Mutating a minibinder against the copper chaperone PCu(A)C

The target is the copper chaperone PCu(A)C from Methylobacteriaceae.

Target sequence: MTTNLFRAFAATGALALVAGPALSHDEGATAGRIHIEGIAATPARSGETSRVTFTIENDGPDRAVLVGLLLPTGEPSQVRGFLGGGHSAAMAGVRIGAGDVYGLGDRTAWIDIGPLRNELPNGATVPAVIRFDSFNVPITLHVGGMPAAGASAARASR

Starting binder sequence: MEELEEKIYRIVFEIFQEHEHSGRVLKYEVKDGKVVIEVEVDYNGIRSKRRRLPDRRKVFYVDDPRKNLEEFKRELERKILEYLRRR

Co-folded model of the target and the binder:
Amino acid sequence: MTTNLFRAFAATGALALVAGPALSHDEGATAGRIHIEGIAATPARSGETSRVTFTIENDGPDRAVLVGLLLPTGEPSQVRGFLGGGHSAAMAGVRIGAGDVYGLGDRTAWIDIGPLRNELPNGATVPAVIRFDSFNVPITLHVGGMPAAGASAARASR
Amino acid sequence: MEELEEKIYRIVFEIFQEHEHSGRVLKYEVKDGKVVIEVEVDYNGIRSKRRRLPDRRKVFYVDDPRKNLEEFKRELERKILEYLRRR
């Protein structure tokens, strides 16, 4: 039992009900009616930026606004939008309407995190928190060869 | 084309995001004193359980933003909102 895990522990009513065997649900996380799947980060060295992508399902009655990601080491994060035509821009957040599913990826939006204090090597797993404007979702990042940077990552979901 | 292109792309993207859609410029061109803008709603990037998404693509004809950028933004937003309301 890891007592320093982010706030969720044996107390009643904790969001820890994603708590099947610790490793069996690495691809998803849940906070209330928000479900997050396909969490991936691109490999990157210290001093570089990693791109984080995932899919958000908002089954709740209210919009959700994705605003960033927090690593234990505190690196800055920035939500970026794909504008089309090879252009991208920083965004204050991504709005996900009630009842909508939004897929972050190279054709929609992603989170840049860095410059990194520590490298994120291929195959690593790192605890992190996805930040929304009014709540947070603890997650595990998987650093791997399935990043959205390539078209194959989108195809892999089928 | 340089800064104008980025402004058009950003304006369109922000209008879609403000209305909780994933949409963007696919292409544009200047033709006969107007700008012809094709937009795309990304059906792979967004799905909805509560509302109908519009047709995947739409073409707009809008006055040249170099004449009046604020009027261009208002006209484009009005047209995009009408497009987003279609069934």

All structures and binding effects described here are computed predictions, not measurements.

Q: True or false: the E18K candidate is predicted to bind less tightly than the starting design.

A: True, it is predicted to bind less tightly, so the start remains the running best. In the binder's first helix, Glu18 only grazes target Arg95, as does Lys18. A positive charge near that arginine may be unfavorable, though such slight contact leaves the cause uncertain.

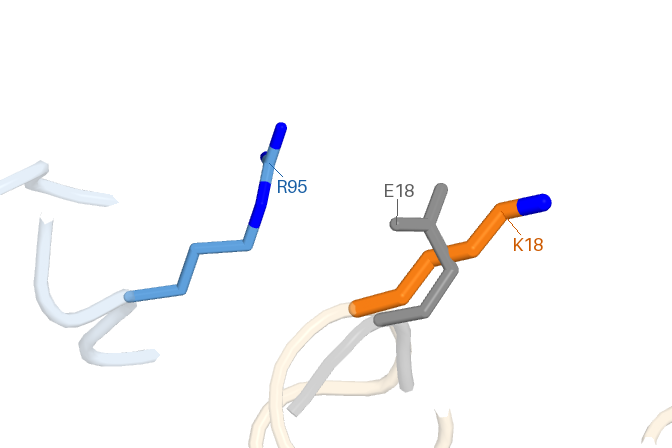
E18K beside target Arg95, with the old side chain gray, the new one orange and the target blue. These views use one predicted model apiece and draw its polar contacts as dashes; the description keeps to bonds found in a majority of the models.

Q: Does R10K make this a better or a worse binder?

A: Neither; predicted binding stays comparable, and Arg10 is kept. This first-helix arginine brushes target Leu83, Ala89 and Ala90, while lysine brushes only Leu83. The swap preserves the charge and appears to have little contact to lose.

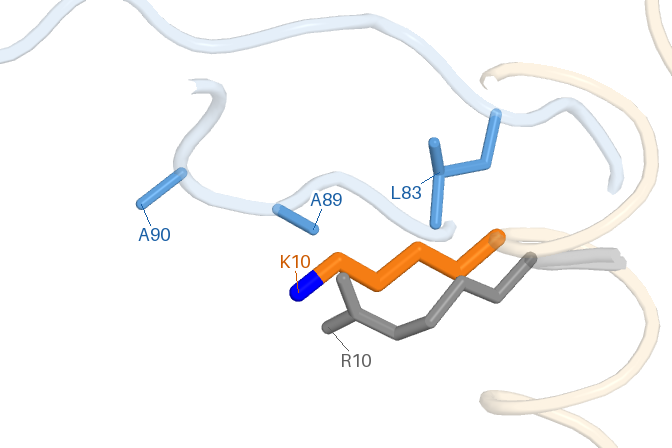
R10K with target Leu83, Ala89 and Ala90.

Q: Does K49G disrupt the binder's association with the target?

A: Yes, predicted association is severely disrupted, and the mutation is dropped. In the binder's loop, Lys49 forms salt bridges with target Glu57 and Asp59, rests against Gly99 and shares a backbone hydrogen bond with it. Glycine holds no lasting contact. The backbone bonds from binder Gly45 and Arg47 to target Gly103 and Val101 also vanish, suggesting that the loop loosens, even though Arg47 picks up a salt bridge to target Asp59.

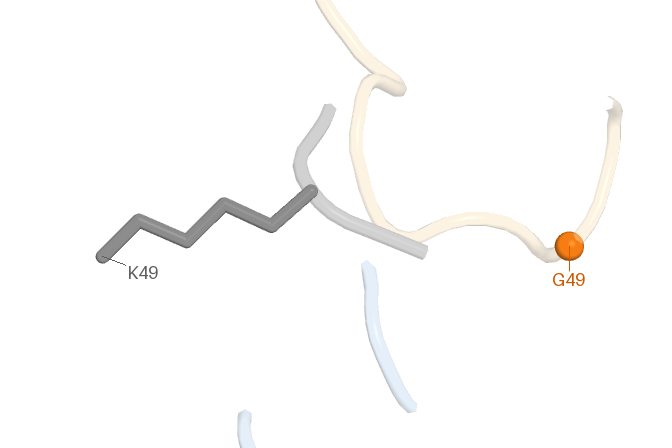
K49G, with the old binder laid onto the new pose and no target residue close enough to draw.

Q: What is the binding outcome of I46Y?

A: A predicted improvement, making this candidate the running best. Ile46, in the same binder loop, only skims target Asp100 and Val101. Tyr46 lies against Asp100 and hydrogen-bonds to it. A broad ring bearing a hydrogen-bond donor probably suits this acidic spot better than a purely nonpolar side chain does.

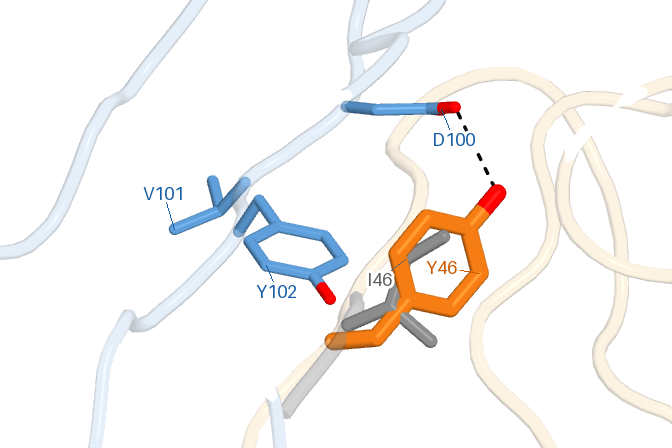
I46Y with target Asp100, Val101 and Tyr102.

Q: Does the Q17N candidate show enhanced predicted affinity over the running best?

A: Yes, predicted affinity is enhanced, and Q17N is carried forward with I46Y. In the first helix, binder Gln17 leans on target Met91 and hydrogen-bonds to the backbone of Arg95. Asn17 keeps both interactions and adds a bond to the backbone of target Gly93. Being a carbon shorter seems to place the amide better against this stretch of backbone.

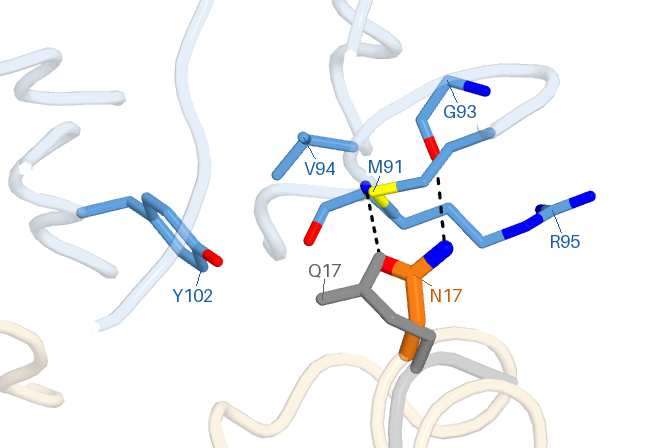
Q17N with target Met91, Gly93, Val94, Arg95 and Tyr102.

Q: What is your verdict on F13Y: a help, a hindrance, or neither?

A: A hindrance to predicted binding, so Phe13 stays. This first-helix ring sits against target Gly81, Phe82, Leu83 and Met91. Tyrosine keeps those contacts and adds a hydrogen bond to the backbone of target Thr108. However, binder Asn17 leaves target Met91, and binder Arg24 loses its bond to the Phe82 backbone. Accommodating the hydroxyl may cost more than its bond returns.

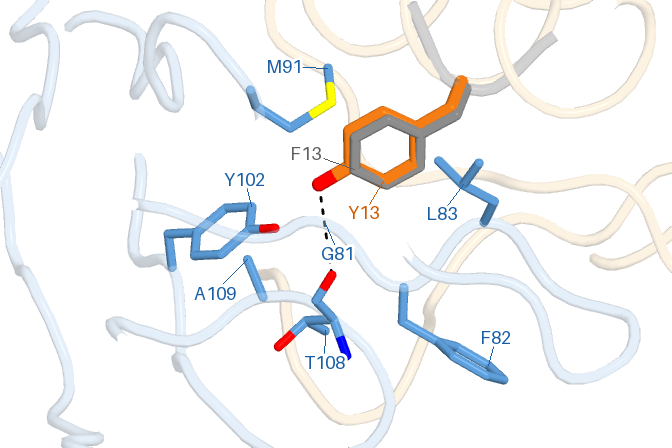
F13Y with target Gly81, Phe82, Leu83, Met91 and Thr108.

Q: True or false: the Y9Q candidate is predicted to bind less tightly than the running best.

A: True, it is predicted to bind far less tightly and is set aside. In the first helix, binder Tyr9 spreads across target Leu83, Gly84, Gly85 and His87, whereas glutamine reaches only Leu83. Binder Glu5 also loses its hold on target His87. Glycines leave the backbone exposed, and a flat ring probably covers that surface better than a slim, flexible amide can.

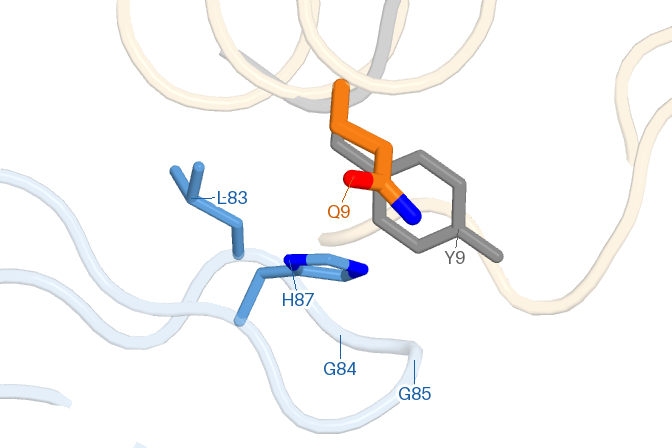
Y9Q with target Leu83, Gly84, Gly85 and His87.

Q: Would you expect N17I to give a better or a worse binder?

A: A much worse binder in the prediction, so Asn17 remains. Isoleucine still touches target Met91, but its side chain cannot make asparagine's hydrogen bonds to the backbone of target Gly93 and Arg95. Together with Q17N, this suggests that the position depends on a well-placed polar group, with nonpolar contact alone falling short.

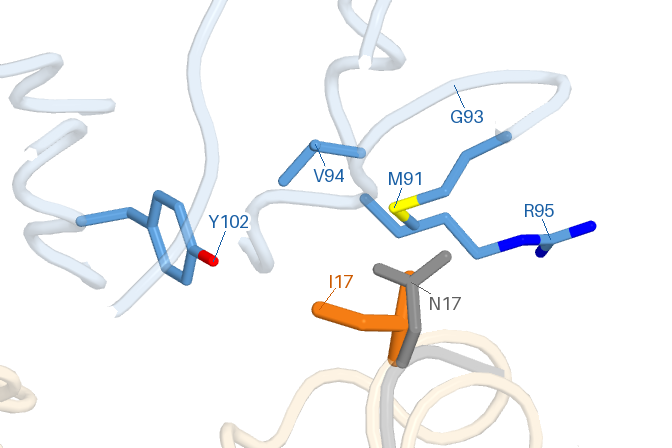
N17I with target Met91, Gly93, Val94, Arg95 and Tyr102.

Q: Does F13M disrupt association with the target?

A: No, predicted association is essentially unaffected, and the running best is unchanged. Methionine retains the ring's contacts with target Gly81, Leu83 and Met91 but gives up Phe82. Elsewhere, binder Glu5 releases target His87, while binder Asn17 settles against target Arg95. A flexible nonpolar chain can apparently cover enough of this patch to replace phenylalanine.

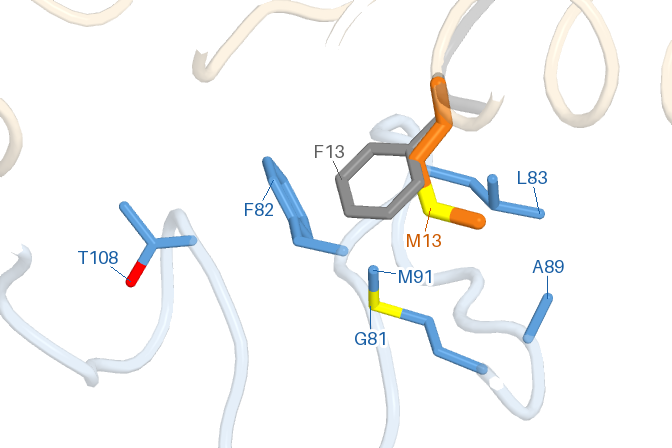
F13M with target Gly81, Phe82, Leu83 and Met91.

Q: What does R51K do to binding?

A: No meaningful shift is predicted, and Arg51 is retained. At this binder loop position, arginine and lysine each form a salt bridge with target Asp100. The shape of the charged group seems to matter little as long as that pairing survives.

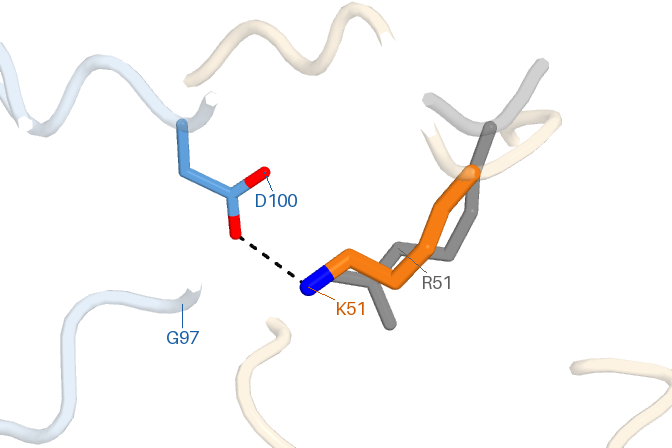
R51K with target Gly97 and Asp100.

Q: Does the D42Y candidate show enhanced predicted affinity over the running best?

A: No, predicted affinity is greatly diminished, and the mutation is discarded. Binder Asp42, a loop residue, makes only glancing contact with target Arg107 and Thr108. With tyrosine, the binder cannot be placed reliably on the target, so there are no new contacts to interpret. Added bulk or lost negative charge could be responsible, but neither is established.

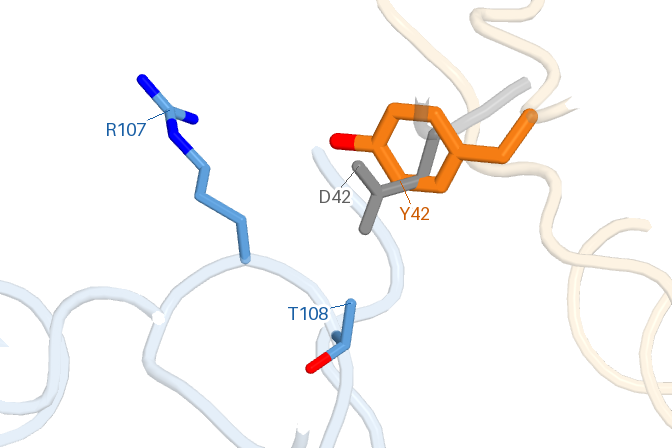
D42Y laid onto the earlier design's pose, with target Arg107 and Thr108.

Q: Is S48M a help, a hindrance, or neither for binding the target?

A: A large predicted hindrance, so Ser48 stays. This binder loop serine hydrogen-bonds to target Asp100, whereas methionine merely brushes target Gly99 and Arg155. The binder shifts, separating its Asn17 from target Met91 and breaking the backbone bond between its Gly45 and target Gly103. The long nonpolar chain probably fits poorly where a small hydroxyl helps anchor the loop.

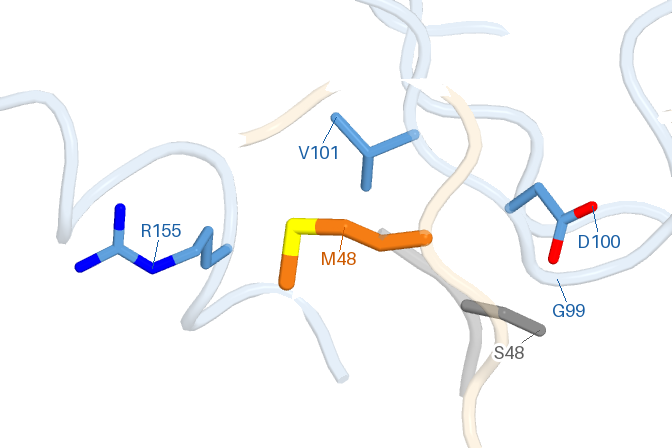
S48M with target Gly99, Asp100, Val101 and Arg155.

Q: True or false: the F13R candidate is predicted to bind less tightly than the running best.

A: False; predicted binding is roughly equal, and the mutation is not adopted. Arginine keeps phenylalanine's packing against target Leu83 and Met91, though not against Gly81 and Phe82. It adds hydrogen bonds to target Tyr102 and the backbone of Phe82 and Thr108. These gains may be offset by the lost packing and by losses elsewhere, including the bond from binder Gly45 to target Gly103.

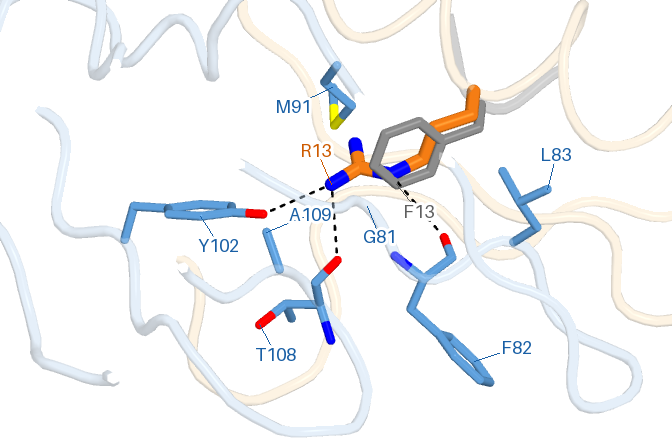
F13R with target Phe82, Leu83, Met91, Tyr102 and Thr108.

Q: Does R51V turn the running best into a better or a worse binder?

A: A far worse binder by prediction, so Arg51 is kept. Valine forfeits the salt bridge to target Asp100 and finds no stable contact in its place. Binder Gly45 also loses its bond to target Gly103, and binder Arg24 comes off target Leu83. Since lysine is tolerated here, a long, positively charged side chain is the likely requirement.

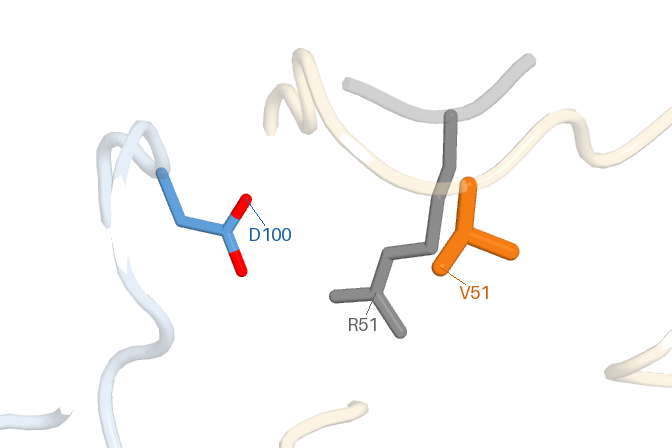
R51V with target Asp100.

Q: Does F13W disrupt the binder's association with the target?

A: No, predicted association is promoted, and this candidate becomes the running best. Tryptophan keeps contact with target Gly81 and Met91, trades Phe82 and Leu83 for Val94, and hydrogen-bonds to the Thr108 backbone. The binder repositions, bringing its Glu6, Arg10 and Asn17 against target Ala89, Met91 and Arg95 respectively, while its Glu5 leaves target His87. Tyrosine and arginine also bond to Thr108 without a predicted gain, so the larger ring's fit and the new pose are likelier explanations than that bond alone.

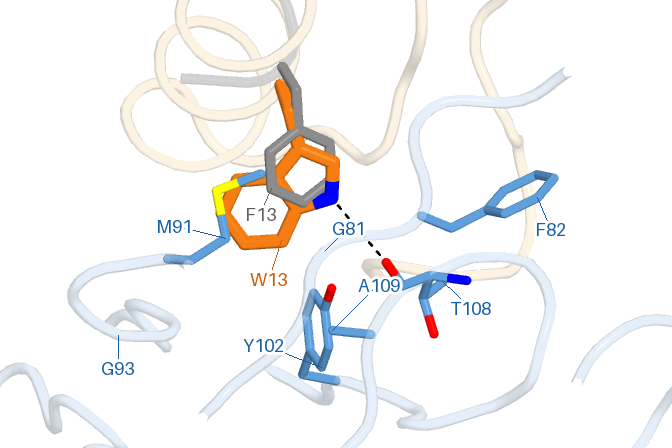
F13W with target Gly81, Phe82, Met91, Tyr102 and Thr108.

The overall best design combines F13W, Q17N and I46Y. It is predicted to bind far better than the start, and its interface is modelled with confidence.

Final binder sequence: MEELEEKIYRIVWEIFNEHEHSGRVLKYEVKDGKVVIEVEVDYNGYRSKRRRLPDRRKVFYVDDPRKNLEEFKRELERKILEYLRRR

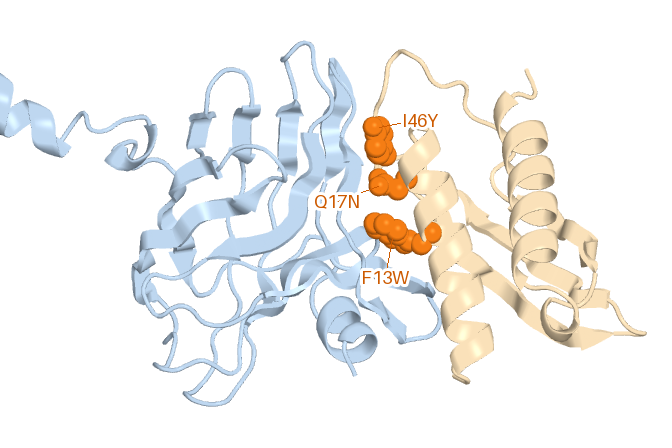
The final complex, with the target pale blue, the binder pale orange and the side chains changed by F13W, Q17N and I46Y as orange spheres.

Against this target, the predictions favor a binder that grips with both a helix and a loop. On the helix, they favor an aromatic ring at position 9 against target Leu83, tryptophan at 13 over target Gly81, Met91 and Val94, and a short amide at 17 bonding to the backbone of target Arg95.

In the loop, they favor backbone pairing with target Val101 and Gly103, along with partners for target Asp100: tyrosine at binder position 46, a small hydroxyl at 48 and a positive charge nearby. They also favor keeping binder Asp42, Lys49 and a basic residue at 51, although that evidence comes from the earlier pose; in the final one, binder Arg50 supplies the salt bridge to Asp100.

The changes to avoid, as predicted, are trading the binder's polar groups at 17, 48 or 51 for nonpolar ones, and introducing glutamine at 9, tyrosine at 13 or 42, lysine at 18 or glycine at 49.